# Design review: a minibinder for a mycobacterial carrier domain

The target is a carrier domain-containing protein from Mycobacterium.

Target sequence: MVASATMIGAGLSNIDSGELDERQLADWLIGKVGLYLNMSPGSVDVDLPLPECGIDSAMSLSLCADLQREHGIEADATIVWDYPTIRAMAAHLISGEF

Starting binder sequence: SNKEELIRAMIAALKVAKADLERRVKNPSYSARHFLEGMSMIIGMLEDLLEKAEQGVDGIDEEIEILEEVTDQILRNVDELAEREKKLEAAQ

Predicted complex (target, then binder):
Amino acid sequence: MVASATMIGAGLSNIDSGELDERQLADWLIGKVGLYLNMSPGSVDVDLPLPECGIDSAMSLSLCADLQREHGIEADATIVWDYPTIRAMAAHLISGEF
Amino acid sequence: SNKEELIRAMIAALKVAKADLERRVKNPSYSARHFLEGMSMIIGMLEDLLEKAEQGVDGIDEEIEILEEVTDQILRNVDELAEREKKLEAAQ
Repeated sequence: MVASATMIGAGLSNIDSGELDERQLADWLIGKVGLYLNMSPGSVDVDLPLPECGIDSAMSLSLCADLQREHGIEADATIVWDYPTIRAMAAHLISGEF
Repeated sequence: SNKEELIRAMIAALKVAKADLERRVKNPSYSARHFLEGMSMIIGMLEDLLEKAEQGVDGIDEEIEILEEVTDQILRNVDELAEREKKLEAAQ
């Protein structure tokens, strides 16, 4: 699948917000971080702490707002600092401890 | 204008919430300090946006909507964060 509208559409085909898996959530986070930092998704390192990538406190709060708006996930408002990599954050959110 | 009134209301609400959180949490954790810093950054962004609105700058409606969503999320989370911080302080 090319990284095009069809790839984005494939990721968006899961419209049941209660059935996200860890990979789908990680992919969503990659897209959001890329958007915030003006980076292509392929340049986003899922193992680099987000503050080291350039994510500031305002972007962190915006990410929490996007989690709630787009997935109904009411994560702790401090999640970026508590689970500071995309991999750790996705694993935490899927564990149901939000 | 309605845009200016909305922006001013968000700034006021965030300043009150930030002051309230600072009163309730004597020794904020690392994460709470960054939440407070984020609140201050959002307030600053809203103050800049207010200036644009007062000057009649076009094309700011999307930015207002984004910051409104962030503001609402922040305000919904202040009490839970304060309670979490109290538990952390009690555990020391």

Every structure and outcome here is a computed prediction, and none was measured in an assay.

## 1. p.Asn77His

Should p.Asn77His be adopted in the binder, the target is predicted to be held far more weakly. In the starting design, Asn77 sits on helix 3 and rests against Ala77 in a target loop. The mutant cannot be placed on the target with confidence, so its contacts are unknown. One inference is that the larger, rigid histidine ring does not fit where the compact amide does. The starting sequence remains the working design.

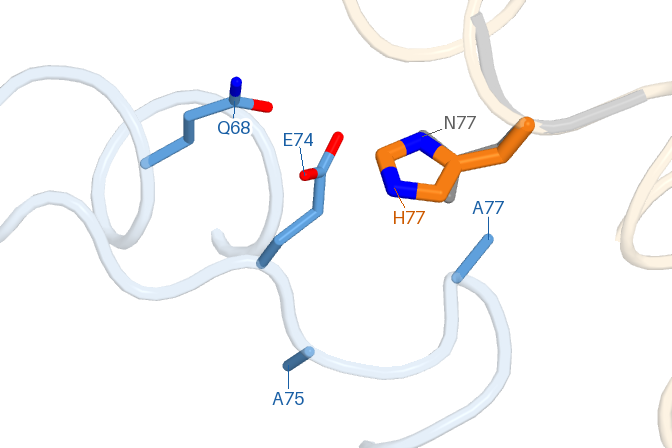
The p.Asn77His mutant laid onto the earlier pose, with the old side chain in gray, the new one in orange and target Gln68, Glu74, Ala75 and Ala77 in blue. The close-ups each come from a single predicted structure, whose polar contacts are dashed; the text goes by what most predictions agree on, which may be fewer bonds.

## 2. p.Met41Gln

The p.Met41Gln change hurts predicted binding. Binder Met41, on helix 2, lies across target Asp56, Ser57 and Ala58, where a loop meets a helix. Glutamine has similar reach but ends in a polar amide that is costly to bury without a partner. No reliable complex emerges for the mutant, so it is only an inference that the interface, as it stands, needs the methionine's nonpolar packing. Met41 stays.

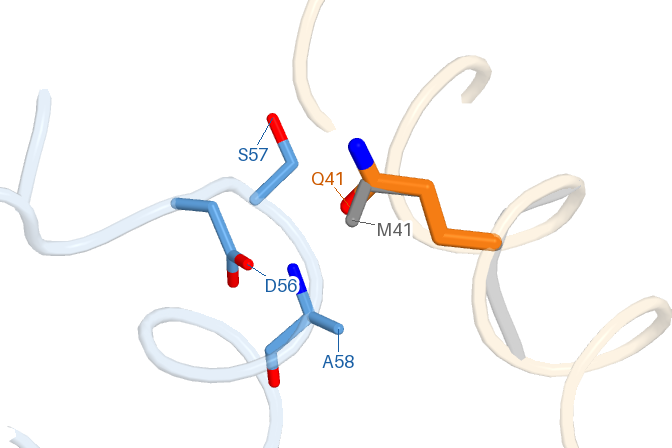
The p.Met41Gln mutant overlaid on the earlier pose, beside target Asp56, Ser57 and Ala58.

## 3. p.Tyr30Ala

The p.Tyr30Ala mutant is compared with the working design, and its predicted binding is judged far worse. Tyr30, on binder helix 2, lies against target Trp81. Aromatic side chains can bury a broad surface between them, and alanine offers only a methyl group. Losing that cover for the tryptophan is a plausible cause, although the mutant's position on the target is too uncertain to confirm it. Tyr30 is kept.

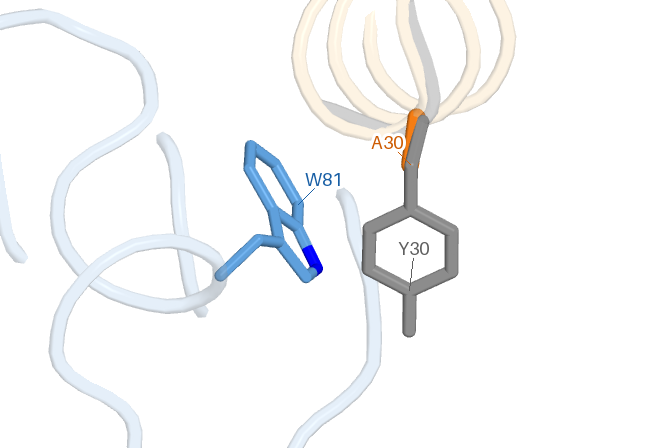
The p.Tyr30Ala mutant laid onto the earlier pose, with target Trp81.

## 4. p.Ser31Gln

Once p.Ser31Gln is introduced, the modelled interaction weakens sharply. Ser31, on binder helix 2, fits against target Thr78 and forms a hydrogen bond with target Asp82. Glutamine can also donate a hydrogen bond, but from much farther out along its side chain. The mutant has no dependable pose to inspect; the likely reading is that this spot suits a short polar residue and is crowded by a long one. The working design keeps Ser31.

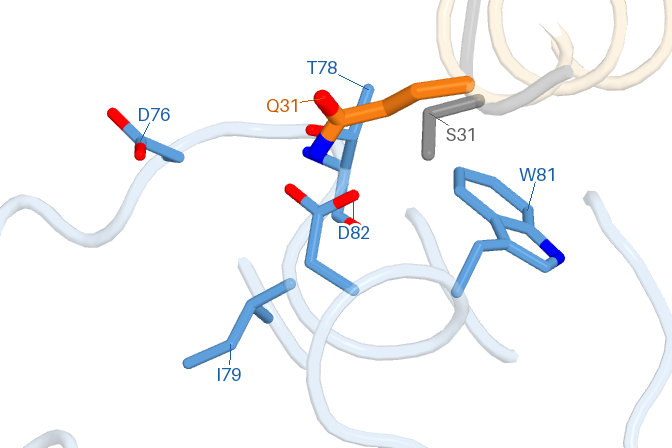
The p.Ser31Gln mutant superimposed on the earlier pose, among target Asp76, Thr78, Ile79, Trp81 and Asp82.

## 5. p.Glu37Phe

What p.Glu37Phe does to predicted binding, relative to the working design, is reduce it greatly. Glu37, on binder helix 2, leans on target Ser57. The substitution trades a flexible, charged side chain for a bulky nonpolar ring next to a small polar residue. This design may tolerate that mismatch poorly, but the mutant settles into no trustworthy complex, and the contacts do not establish a cause. Glu37 stays.

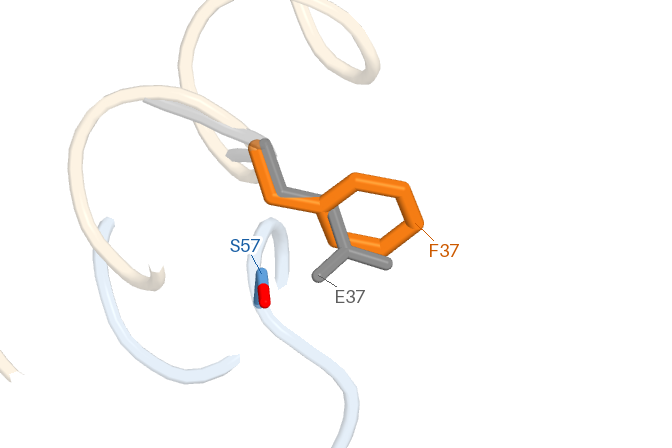
The p.Glu37Phe mutant overlaid on the earlier pose, next to target Ser57.

## 6. p.Ile66His

With p.Ile66His, the prediction is a far better binder. Ile66, on binder helix 3, has no consistent contact with the target. His66 both touches target Ser62 and forms a hydrogen bond with it. The imidazole ring can donate or accept such a bond, which suits a serine and is impossible for isoleucine. The gain probably comes from turning an idle position into a polar anchor on the target helix that binder Val70 already contacts. This mutant becomes the working design.

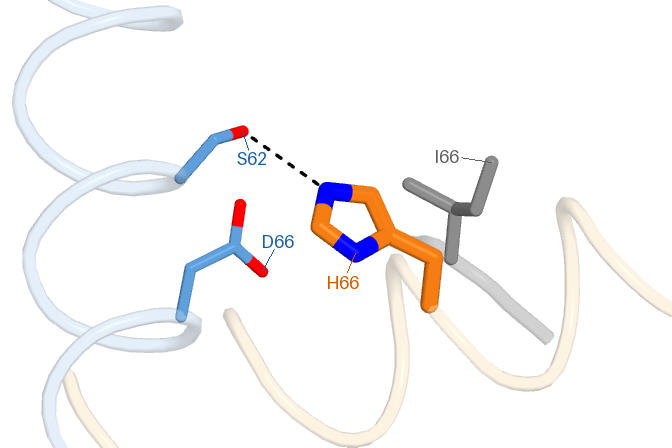
Close-up of p.Ile66His with target Ser62 and Asp66.

## 7. p.Arg84Met

Should p.Arg84Met be adopted, the target is expected to be held much more weakly. Arg84, toward the end of binder helix 3, makes a hydrogen bond to target Thr78 and a salt bridge with target Asp82. Methionine keeps a long side chain but has neither the charge nor the donor groups, and it only grazes Thr78. The lost polar contacts may matter in this design, or methionine itself may sit poorly here; this mutant cannot separate the two. Arg84 is retained.

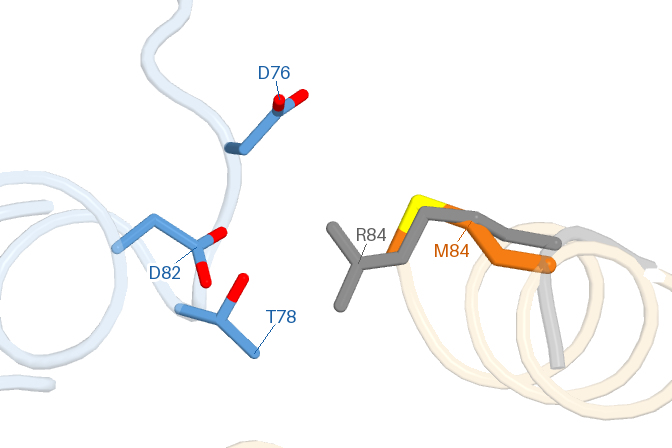
Close-up of p.Arg84Met with target Asp76, Thr78 and Asp82.

## 8. p.Lys86Glu

The p.Lys86Glu change is about neutral for predicted binding. Position 86 lies late in binder helix 3, and neither lysine nor glutamate keeps up any contact with the target. Even a charge reversal seems to count for little when the side chain has no partner across the interface. The working design keeps Lys86.

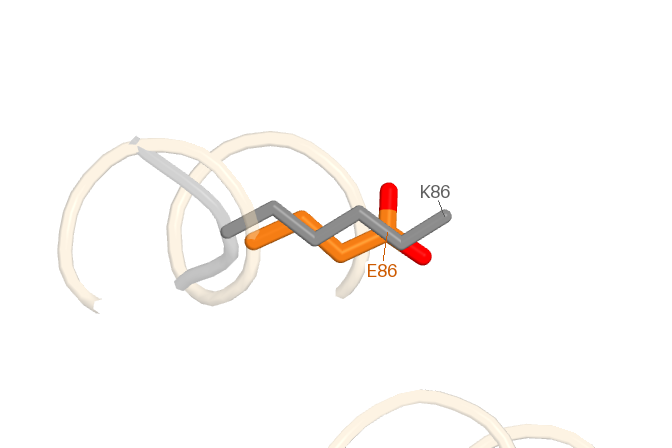
Close-up of p.Lys86Glu, with no target residue near enough to be drawn.

## 9. p.Gln73Val

The p.Gln73Val mutant is set against the working design, and its computed binding is judged better. Gln73, on binder helix 3, touches target Cys64 in the working design, whereas Val73 sits against both Cys64 and Ala65. Those two small side chains present a largely nonpolar patch. A compact hydrophobic residue plausibly covers it better than a flexible glutamine and avoids the cost of shielding an amide from water. Val73 is carried forward with His66 as the new working design.

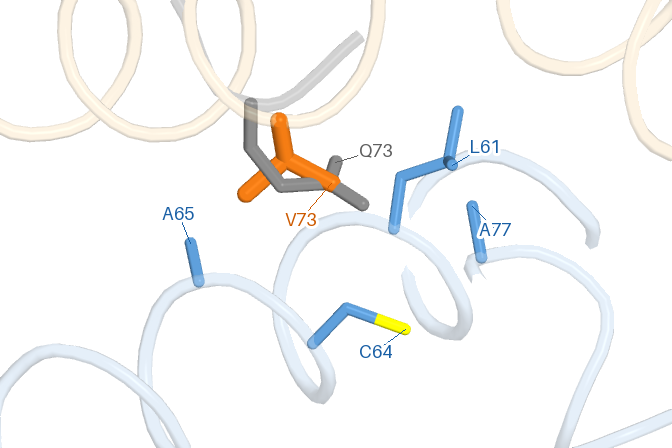
Close-up of p.Gln73Val with target Leu61, Cys64, Ala65 and Ala77.

## 10. p.Met41Gln

Once p.Met41Gln is introduced into the current working design, the predicted interaction persists about unaltered. Binder Met41 spans target Asp56, Ser57 and Ala58. Gln41 touches only Ala58 but adds a hydrogen bond to its backbone, which may offset the lost packing. The same substitution is unfavorable in mutant 2, so His66 and Val73 together may steady the interface enough to permit this trade. With no gain, Met41 stays.

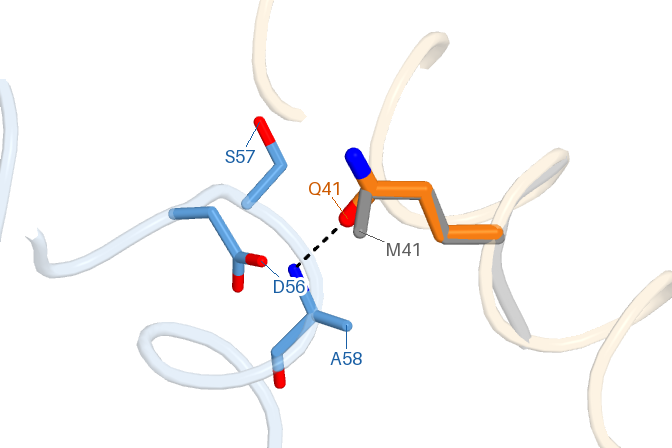
Close-up of p.Met41Gln with target Asp56, Ser57 and Ala58.

## 11. p.Glu37Phe

What p.Glu37Phe does to modelled binding, relative to the current working design, is essentially nothing. Binder Phe37 rests on target Ser57 as Glu37 does, and the larger ring finds no further partner. The contrast with the heavy loss in mutant 5 suggests that the cost of this substitution depends on how well the rest of the interface holds. Glu37 is kept.

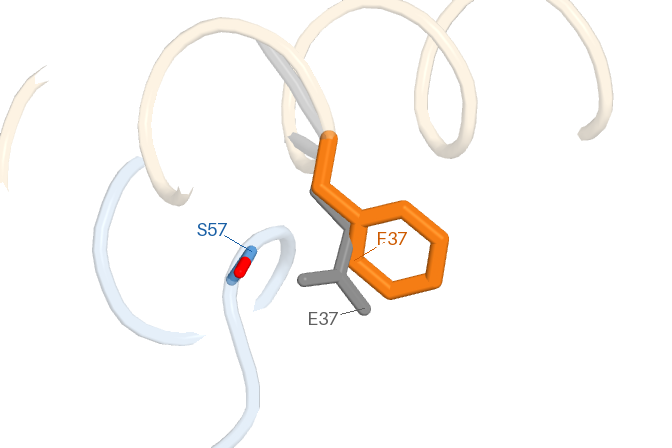
Close-up of p.Glu37Phe beside target Ser57.

## 12. p.His34Lys

For p.His34Lys, the prediction is no real change in binding. His34, on binder helix 2, lies against target Trp81 and makes both a backbone and a side-chain hydrogen bond to target Ser57. Lys34 loses the side-chain bond but keeps the backbone one and the tryptophan contact, presumably through its long hydrocarbon stem. The shared contacts appear to matter more than the ring itself. His34 remains.

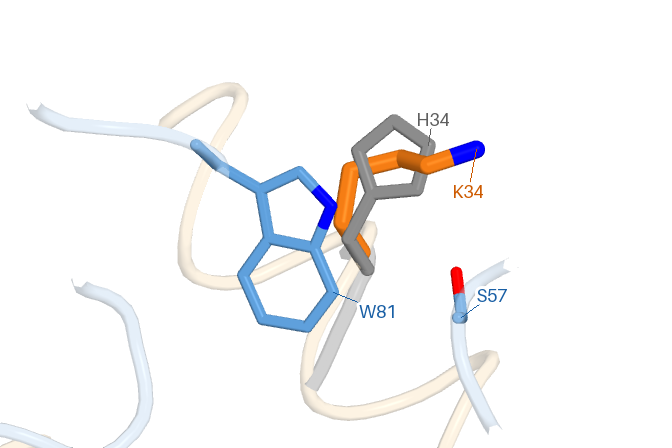
Close-up of p.His34Lys with target Ser57 and Trp81.

## 13. p.Arg76Asn

Should p.Arg76Asn be adopted, the target is predicted to be held about equally tightly. Arg76, on binder helix 3, only brushes target Gln68, and the shorter asparagine makes no lasting contact at all. So light a touch probably contributes little, which would explain why both length and charge can go. The substitution is not carried forward.

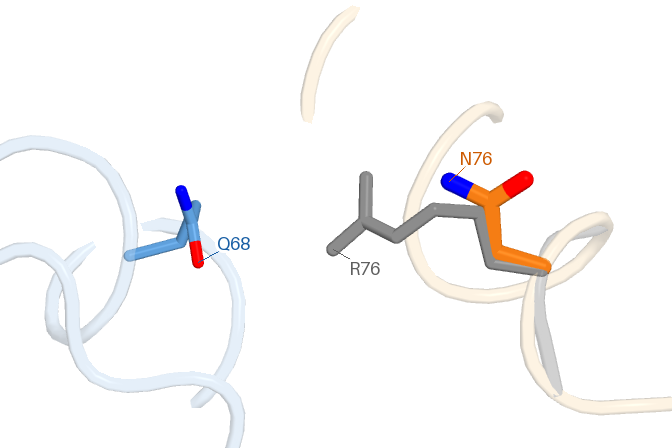
Close-up of p.Arg76Asn near target Gln68.

## 14. p.Met45Tyr

The p.Met45Tyr change is roughly neutral for computed binding. Met45, on binder helix 2, just reaches target Ala58, while Tyr45 makes fuller contact with it. That small alanine is already met by binder Met41 and Ile42, so there may be little surface left for an aromatic ring to bury. The working design keeps Met45.

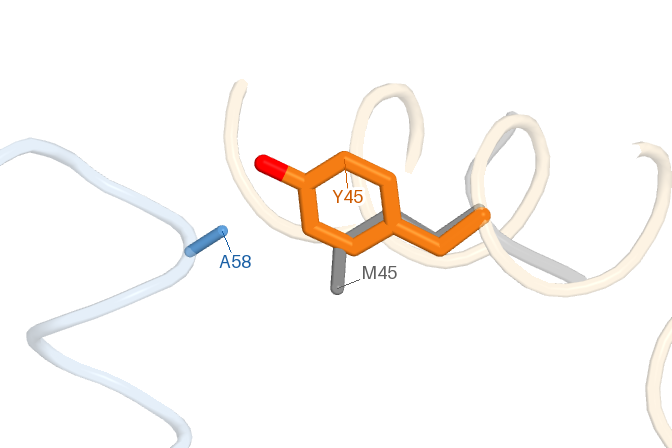
Close-up of p.Met45Tyr beside target Ala58.

## 15. p.Arg84Thr

The p.Arg84Thr mutant is weighed against the working design, and its predicted binding is judged about equivalent. Binder Thr84 gives up the arginine's hydrogen bond to target Thr78 and its salt bridge with target Asp82, and forms nothing stable in their place. Methionine loses the same bonds in mutant 7 and fares far worse, so these contacts alone do not explain the results. Val73, added in between, may make the bonds dispensable, or a small polar residue may be better tolerated than methionine. Arg84 stays.

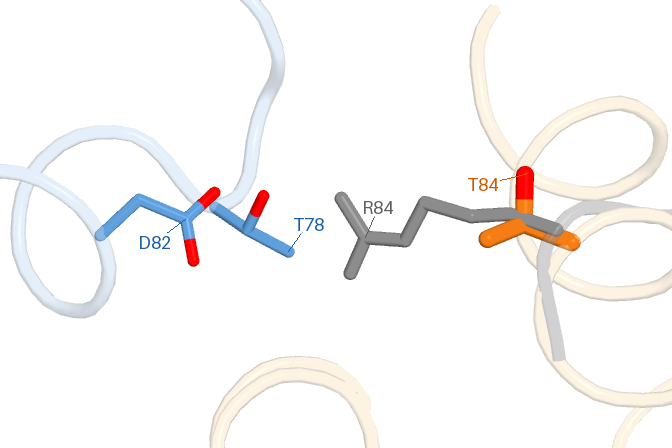
Close-up of p.Arg84Thr with target Thr78 and Asp82.

## 16. p.Met10Leu

Once p.Met10Leu is introduced, the modelled interaction carries on much as before. Position 10 is on binder helix 1, while the target is engaged by helices 2 and 3. Neither methionine nor leucine holds a contact with the target, and exchanging hydrophobic residues of similar size probably leaves the binding face undisturbed. Met10 is retained.

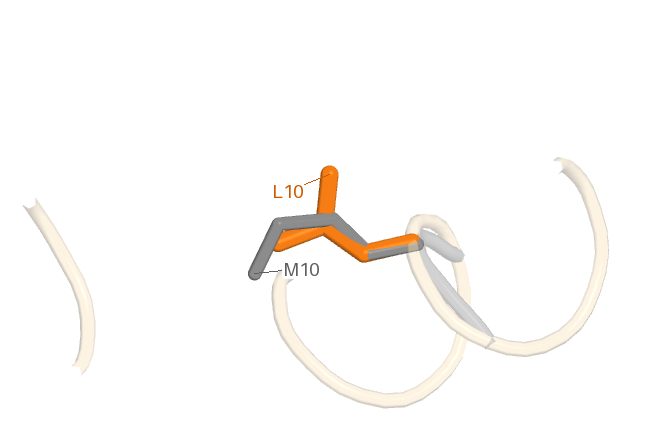
Close-up of p.Met10Leu, with no target residue close enough to appear.

## 17. p.Glu69Asp

What p.Glu69Asp does to predicted binding is next to nothing. Glu69, on binder helix 3, has mixed surroundings: it forms a salt bridge with target Arg69 but also lies near the negative charge of target Asp66. The shorter Asp69 keeps the bridge without that close approach, and binder Glu65 gains its own salt bridge with target Arg69. These changes look favorable and so do not account for the flat result, though water may screen the charges involved. Glu69 stays.

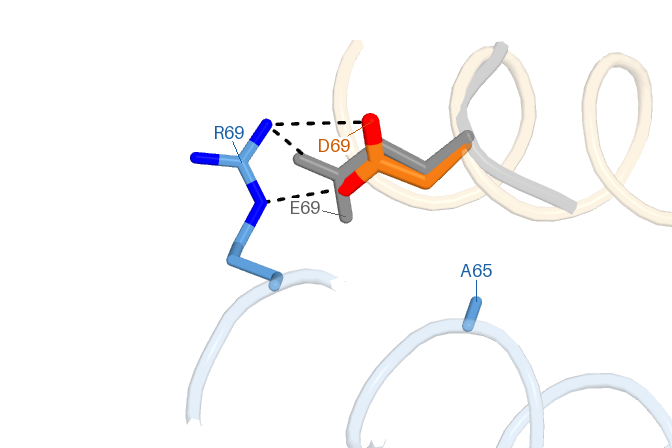
Close-up of p.Glu69Asp with target Ala65 and Arg69.

## 18. p.Glu69Ile

With p.Glu69Ile, no appreciable change in binding is predicted. Removing the binder's charge ends both the salt bridge with target Arg69 and the like-charge pairing with target Asp66. Ile69 instead nestles against target Ala65 and Arg69. Elsewhere, binder Arg76 gains a hydrogen bond to target Gln68 and a salt bridge with target Glu74. The gains and the loss may roughly cancel, and the working design keeps Glu69.

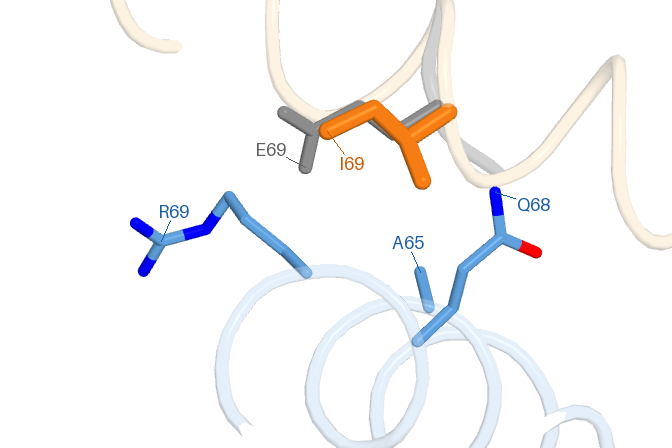
Close-up of p.Glu69Ile with target Ala65, Gln68 and Arg69.

## 19. p.Arg76Glu

Should p.Arg76Glu be adopted, the target is expected to be held about as tightly as before. Binder Glu76 skims target Gln68 just as the arginine does, and that uncharged amide has little reason to prefer either sign of charge. Together with mutant 13, this suggests that position 76 is peripheral in the working design. Arg76 is kept.

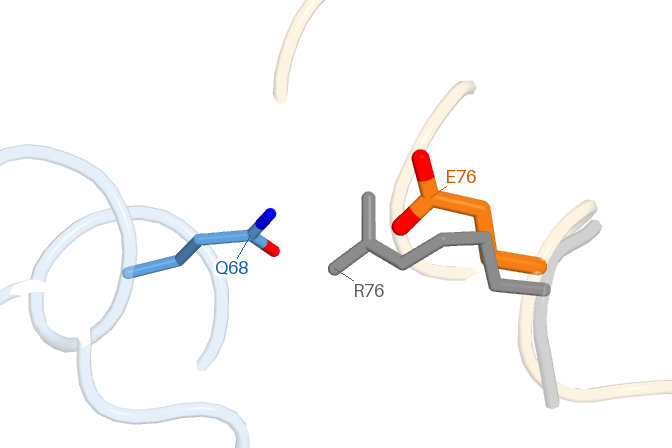
Close-up of p.Arg76Glu near target Gln68.

## The resulting design

The best design overall is mutant 9, which carries p.Ile66His and p.Gln73Val. It is predicted to bind far better than the starting design, and its interface is modelled with confidence.

Final binder sequence: SNKEELIRAMIAALKVAKADLERRVKNPSYSARHFLEGMSMIIGMLEDLLEKAEQGVDGIDEEIEHLEEVTDVILRNVDELAEREKKLEAAQ

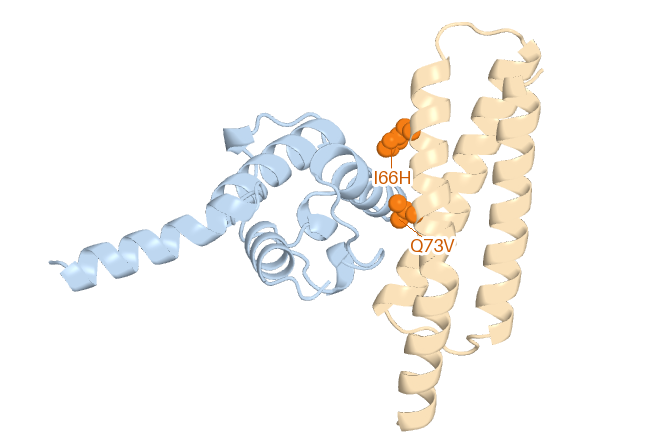
The whole final complex, with the target in pale blue, the binder in pale orange and the changed side chains, His66 and Val73, as orange spheres.

## What this target wants from a binder

The predictions favor a binder that lays two helices across the target and matches its chemistry locally. On binder helix 3, they favor a hydrogen-bonding side chain at position 66, here histidine, for target Ser62, and a compact hydrophobic one at position 73, here valine, for target Cys64 and Ala65. Binder Phe35, Val70 and Ile74 gather around target Leu61, and binder Ile42 meets target Ala58. These look like the nonpolar center of the interface, although no substitution tests them.

On binder helix 2, the predictions favor an aromatic residue at position 30 against target Trp81 and a small hydrogen-bond donor at position 31 for target Asp82. On helix 3, compact Asn77 is preferred against the target loop at Ala77. Trimming binder position 30 or enlarging 31 or 77 is best avoided, with the caution that each warning rests on one mutant of the starting design.

Binder Glu37, Met41 and Arg84 are the safer choices at their positions, since each has a replacement that lowers predicted binding in an earlier design, even though changes there are tolerated once His66 and Val73 are both present. The substitutions tried at binder positions 10, 34, 45, 69, 76 and 86 make little predicted difference, even where they add contacts. The predictions reward a good fit to the target helix around Ser62, Cys64 and Ala65 more than extra bulk or charge pairs at the margins.